User: What is the target, and where does the binder sit on it?

Expert: The target is RecX, a regulatory protein from Gammaproteobacteria. The site lies toward the start of its chain, where helices and loops present leucines among charged side chains.

User: Here are the sequences.

Target: MRLLARREHSARELAHKLAARGCAASTIDELLQALRQEGLQSDARFAESHARSRVERGYGPLKIRAELAERGVDEGLIEEALAPWSESWMELARGQWQKRFGQPPADRAAWAKQARFLQGRGFPSGLISRLMNEIERDTE

Starting binder, a 77-residue minibinder: PSEEAEERQRRLVEKVHRVIEENRPTKDRLLEEAEREGDPERVRFILRMYAEAVDEVIDNNLTDEEVEALIEEFRSL

Folding the sequences together gives this model.
């Protein structure tokens, strides 16, 4: 058996699990505190693990940030989790474009389609515009 | 909440704390041994097994006997 990393949990996820088991809010807080003290739960580790997994699957910072916020991760921890890629988003977006399309847009409709795909992956519109301009320049 | 719901909650809390506390000395000893021998895969394994025992209690309705078995299983690592 290959050793698999234990899945990290956000505090919100564990709180929801415990609430579904019928735990009162004060009991949930007590258990979460105990788990944090033992290093068995950390929003920082959850955010870092989630961000890495999503980046590897081709998602951009806007989508990852939204997902972490929905899971209850504090904004400071979100920024820390995304920091390793802060200078890589253009290259990551280019990789996704290459994988899905690999051909410069032939007209404005194709341009919009390609840009919409990258937007759906969670890349910022300014980054997408710069990437599309580079692609068009490189083929002319 | 009913008396039965409060009882189930109290027992869950007790089982989680029991696993954490009963397994901590073994975890610490095994980690010291693995670190002394320079075995980082063993370190990761020990930490994973420690966490998984707690996950089992949280995710499942374990009897006292099943909790004891988790503790003994970890102790035998």
């Amino acid at each position: 058996m290959r050793l698999l990393a234990r899945r990290e949990h956000s505090a919100r996820e564990l709180a929801h699990k415990l609430a579904a088991r019928g735990c009162a809010a004060s009991t949930i807080d007590e258990l979460l505190q105990a788990l944090r003290q033992e290093g068995l739960q950390s929003d920082a580790r959850f955010a870092e693990s989630h961000a890495r997994s999503r980046v590897e699957r081709g998602y951009g910072p806007l989508k990852i940030r939204a997902e972490l916020a929905e899971r209850g991760v504090d904004e400071g921890l979100i920024e820390e989790a995304l920091a390793p890629w802060s200078e890589s988003w253009m290259e990551l977006a280019r990789g996704q474009w290459q994988k899905r399309f690999g051909q410069p847009p032939a007209d404005r409709a194709a341009w919009a389609k390609q840009a919409r795909f990258l937007q759906g992956r969670g890349f910022p519109s300014g980054l997408i515009s710069r990437l599309m301009n580079e692609i068009e320049r490189d083929t002319e | 909440p009913s008396e039965e719901a409060e009882e189930r909650q109290r027992r869950l809390v007790e089982k989680v704390h029991r696993v954490i506390e009963e397994n901590r000395p073994t975890k610490d000893r095994l980690l010291e041994e693995a670190e002394r021998e320079g075995d980082p895969e063993r370190v990761r394994f020990i930490l994973r097994m420690y966490a998984e025992a707690v996950d089992e209690v949280i995710d499942n309705n374990l009897t006292d006997e099943e909790v004891e078995a988790l503790i003994e299983e970890f102790r035998s690592l």

Expert: All structures and outcomes here are computed, not measured by experiment. The binder's first helix initially lies along target T27, L31 and E38, while its second reaches target L3, R6, K17, R21 and L40.

User: The first trial changes Q to M at position 9 and N to E at position 60. Binder Q9 packs against target C23 and T27, hydrogen-bonding to T27 and the A24 backbone. N60, in a loop, grazes target R21. Does the binder bind better?

Expert: No, it is predicted to bind far worse, with no reliable placement on the target. Methionine cannot reproduce glutamine's hydrogen bonds, though this pair cannot assign blame. The starting sequence remains the working design.

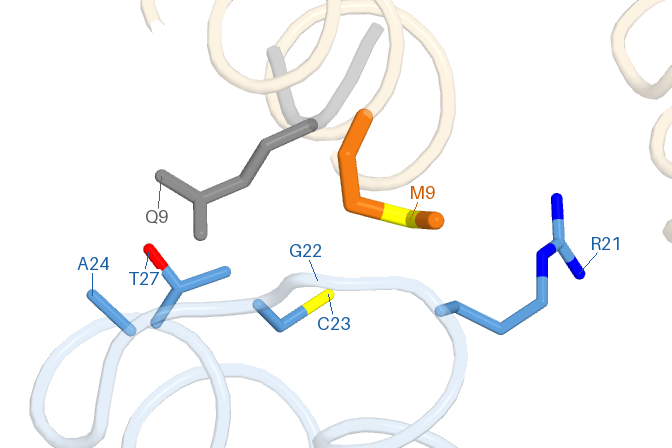
Q to M at position 9, overlaid on the working design's pose near target C23, A24 and T27, with the old side chain gray, the new orange and the target blue. Throughout, dashed lines are the polar contacts of just the one model drawn; only those that persist from model to model count as bonds in the text.

User: Binder R24, in the first helix, forms a salt bridge with target E38. Is R to Q at position 24 an improvement?

Expert: No, a predicted regression, so R24 stays. Glutamine still hydrogen-bonds to E38, but losing the charge attraction probably costs binding.

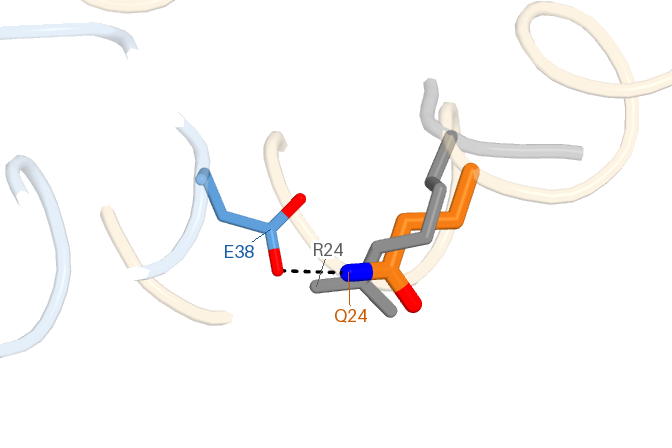
R to Q at position 24, beside target E38.

User: Predict the consequence of Q to M at position 9 alone, replacing the partner of target C23, A24 and T27.

Expert: Probably much weaker engagement, with no dependable pose. This change is damaging by itself, suggesting that the amide's hydrogen bonds help anchor the first helix. Q9 stays.

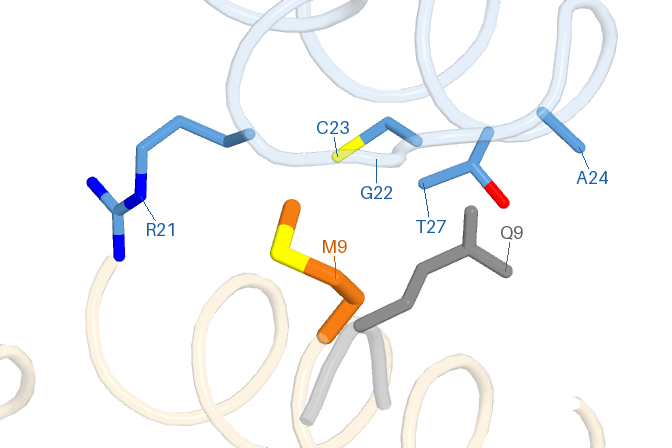
Q to M at position 9, overlaid on the working design's pose near target C23, A24 and T27.

User: Binder N61, in the loop after the second helix, hydrogen-bonds to target R21. Where does N to P at position 61 land?

Expert: Above the working design in the predictions, so it is carried forward. Proline only brushes R21, while binder R48 gains contact with target R6. A stiffer loop may outweigh the lost hydrogen bond.

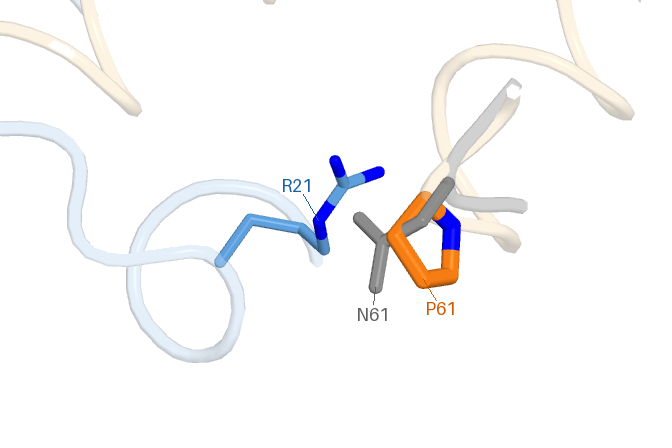
N to P at position 61, beside target R21.

User: Binder K27, in the first helix, skims target E38, and V54, in the second, rests on target L40. Explain what K to R at position 27 with V to P at position 54 does.

Expert: The pair severely impairs predicted binding and is dropped. No convincing pose emerges. Proline tends to disrupt helices, making it the likelier cause, but neither change is isolated.

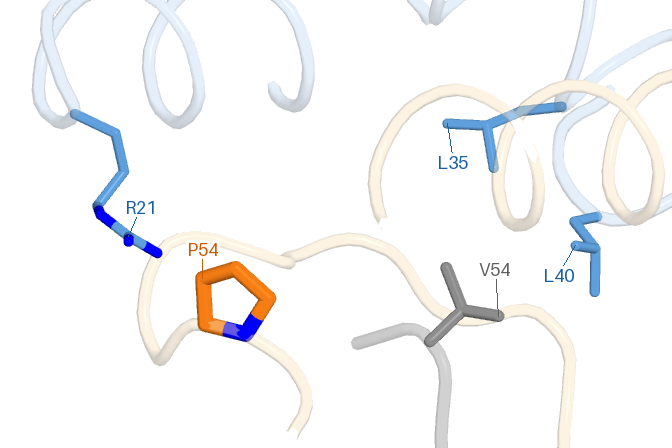
V to P at position 54, overlaid on the working design's pose near target L35 and L40.

User: Binder R48, in the second helix, lies against target R6. Would you keep R to K at position 48?

Expert: Either way; predicted binding hardly shifts, and R48 stays. Lysine contacts target L4 instead, so one long, positive side chain seems to serve as well as the other.

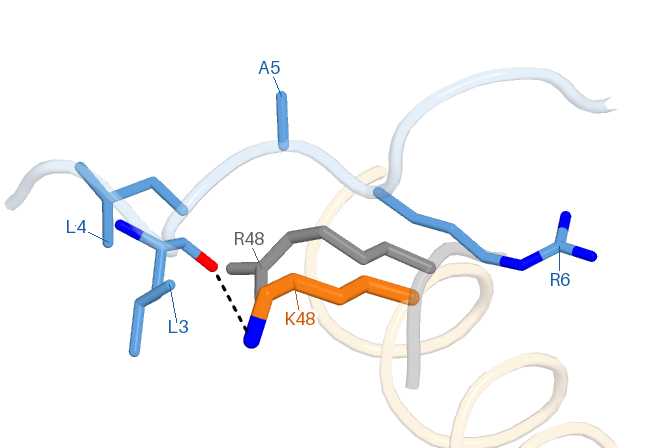
R to K at position 48, near target L4 and R6.

User: Binder V13, in the first helix, touches target L31, and V54 touches target L40. Is binding better with V to A at position 13 and V to R at position 54?

Expert: No, the prediction is far worse, with placement uncertain. Alanine offers L31 less surface and arginine brings bulk and charge to a leucine contact; either could be responsible. Both valines stay.

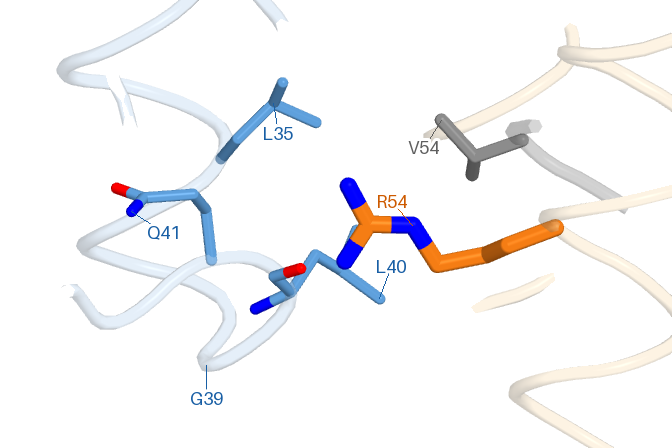
V to R at position 54, overlaid on the working design's pose near target L35 and L40.

User: Is V to E at position 54 alone, opposite target L40, an improvement?

Expert: No, a large predicted regression, without a trustworthy pose. Valine stays, probably being better suited to these nonpolar surroundings than a carboxylate is.

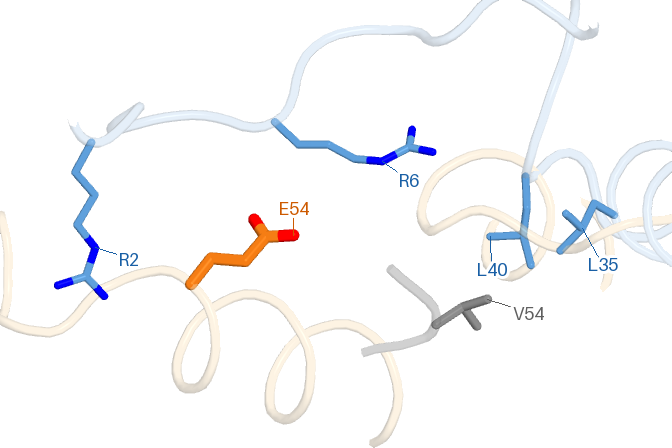
V to E at position 54, overlaid on the working design's pose near target L35 and L40.

User: Next to V54 and its contact with target L40, binder D55 forms a salt bridge with target R6. What do you predict for V to I at position 54 with D to N at position 55?

Expert: Probably much weaker engagement, and the pair is discarded. The binder finds no well-defined position. Isoleucine may crowd a snug space, or neutral asparagine may weaken the attraction to R6.

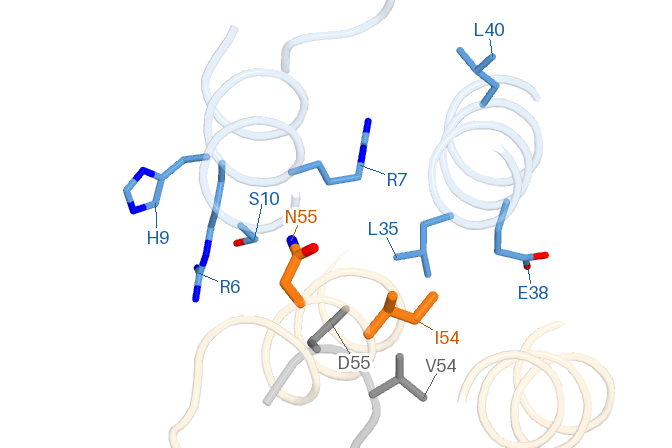
V to I at position 54 and D to N at position 55, near target R6, L35 and L40.

User: Binder Y50, in the second helix, hydrogen-bonds to target E38 and leans on L40. E73, in the third, has no steady contact. Where does Y to A at position 50 with E to R at position 73 land?

Expert: Above the working design, by prediction, and both changes carry forward. A50 only grazes L40, and R73 has no steady partner. Binder H17, I20 and R24 gain packing against target L31, L35 and E38 respectively, while I20 and V54 leave L40 and A51 leaves target R6. Removing the ring may let the helices resettle, though neither change can take sole credit.

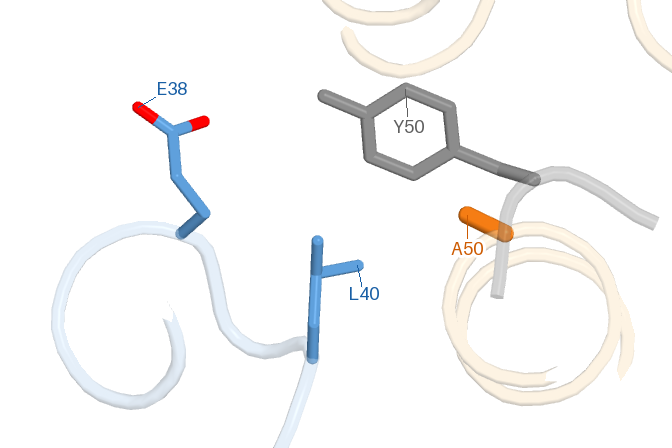
Y to A at position 50, near target E38 and L40.

User: In the second helix, binder E52 packs against target R6 and forms a salt bridge with it, while D55 now hydrogen-bonds to target H9. What does E to A at position 52 with D to L at position 55 do?

Expert: It enhances predicted binding, giving a new working design. A52 still touches R6, and L55 covers R6 and H9. Binder M49 and A53 gain target L3, and E66 reaches target M1. Together, the changes seem to trade polar bonds for a closer nonpolar fit.

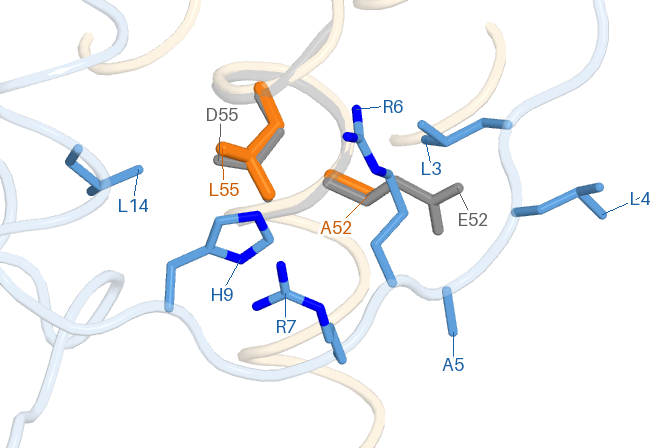
E to A at position 52 and D to L at position 55, near target L3, R6 and H9.

User: Binder I58 rests on target K17 and L18, with a backbone hydrogen bond to R21. L70, in the third helix, touches target M1. Would you keep I to Q at position 58 with L to F at position 70?

Expert: Drop it; predicted binding suffers greatly, and no pose is credible. Glutamine may be too polar for L18, or phenylalanine too bulky beside M1.

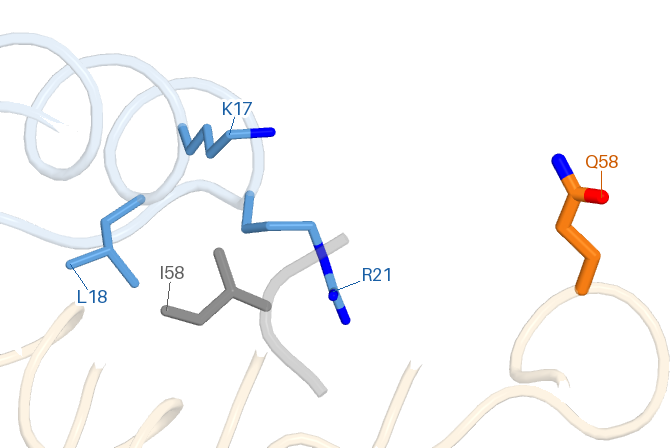
I to Q at position 58, overlaid on the working design's pose near target K17, L18 and R21.

User: Binder V57, like I58, makes a backbone hydrogen bond to target R21. Is binding better with V to D at position 57 and I to F at position 58?

Expert: No, far worse in the predictions, which cannot place the binder with confidence. Aspartate might destabilize the helix, or the ring might fit poorly against target K17 and L18. Neither is kept.

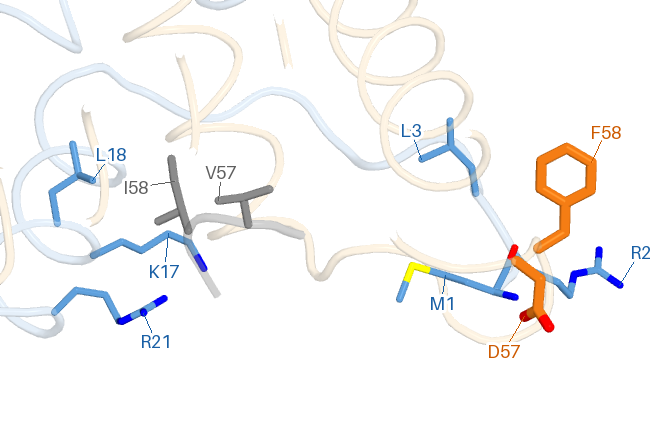
V to D at position 57 and I to F at position 58, overlaid on the working design's pose near target K17, L18 and R21.

User: Binder V54 now touches target L35, and L55 covers target R6 and H9. Is V to A at position 54 with L to K at position 55 an improvement?

Expert: No, a steep predicted regression with no settled pose, so both are dropped. Alanine may leave a gap, and lysine may repel R6.

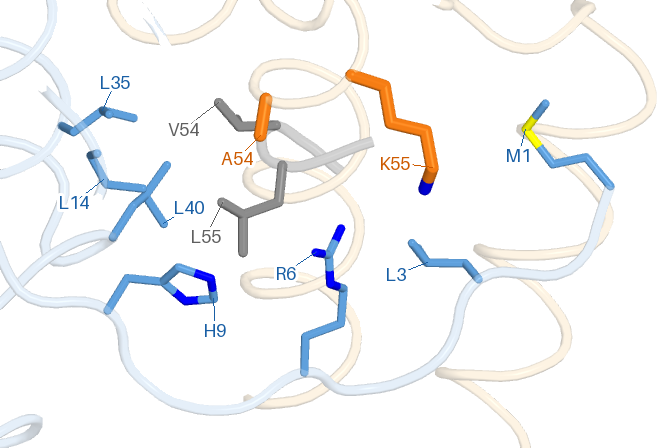
V to A at position 54 and L to K at position 55, overlaid on the working design's pose near target R6, H9 and L35.

User: Binder K27 now bonds to target E38 through a salt bridge and a hydrogen bond to its backbone, and touches L40. A69, in the third helix, brushes target M1. Predict the consequence of K to I at position 27 with A to F at position 69.

Expert: Probably far weaker engagement, with the pose unresolved. Isoleucine can make neither bond to E38, though the added ring could also interfere. The working design stands.

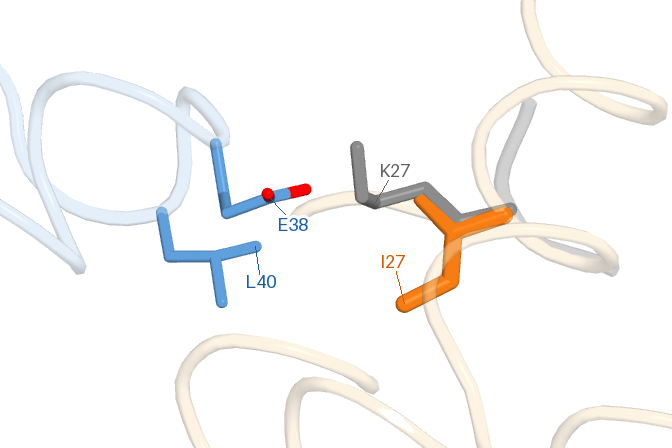
K to I at position 27, overlaid on the working design's pose near target E38 and L40.

User: Binder D59 forms salt bridges with target R6 and K17, and F74, in the third helix, packs against target L3. Where does D to I at position 59 with F to D at position 74 land?

Expert: Below the working design in predicted binding, so it is dropped. I59 touches target L4 and K17, and D74 just reaches target R2. Binder A52 and L55 gain target A5 and L14 respectively, but I20 loses target L35 and M49 loses L3 and A5. The new packing apparently cannot offset the lost salt bridges and cover over L3.

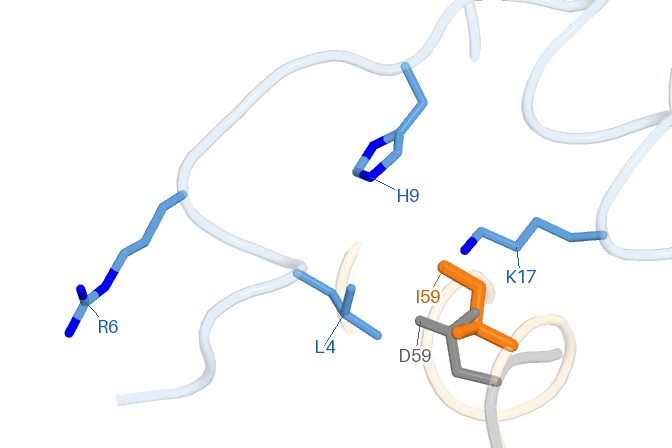
D to I at position 59, near target L4, R6 and K17.

User: Binder I20, in the first helix, contacts target L35 and E38. What does I to V at position 20 do?

Expert: It leaves predicted binding about the same, and I20 stays. Valine retains E38 but loses L35, so that contact appears dispensable here.

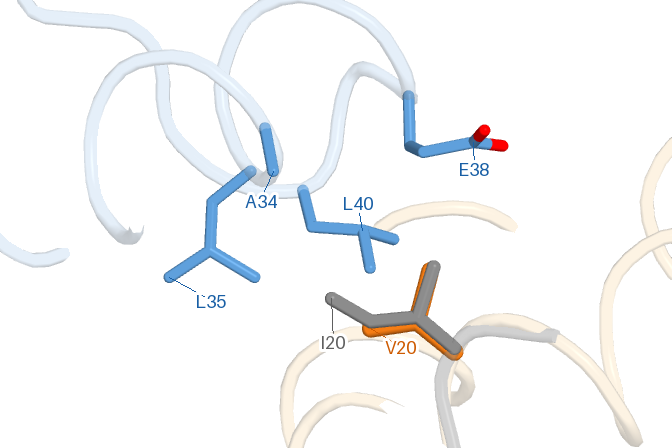
I to V at position 20, near target L35 and E38.

User: Which design is best overall?

Expert: The one carrying A50, A52, L55, P61 and R73. It is predicted to bind far better than the start, with a confidently modelled interface.

Final binder: PSEEAEERQRRLVEKVHRVIEENRPTKDRLLEEAEREGDPERVRFILRMAAAAVLEVIDNPLTDEEVEALIERFRSL

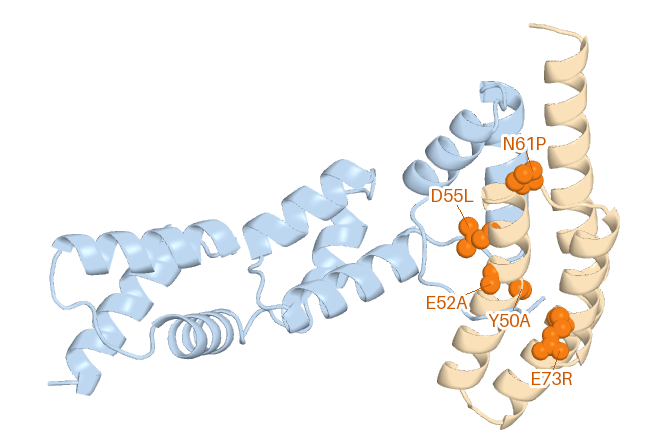
The whole final complex, with the target pale blue, the binder pale orange and side chains that differ from the start as orange spheres.

User: What does this target want from a binder?

Expert: Along the first helix, the predictions favor a hydrogen-bonding glutamine at position 9 for target A24 and T27, and a positive charge at 24 for target E38. Binder K27 also pairs with E38, and V13 and V16 cover target L31.

Along the second, they favor valine at 54, where every replacement fares badly, although only glutamate is tried alone. Paired changes support alanine at 50 and 52, leucine at 55 against target R6 and H9, isoleucine at 58 against target L18, and an acid at 59 for target R6 and K17. Beyond it, the preferred design has proline at loop position 61 and nonpolar L70 and F74 over target M1 and L3. Positions 20 and 48 tolerate the conservative changes tried.

The predictions argue against removing polar bonding at binder position 9, neutralizing 24 or placing charge at 54. Less certainly, they discourage proline within the second helix and polar replacements at 58 and 74.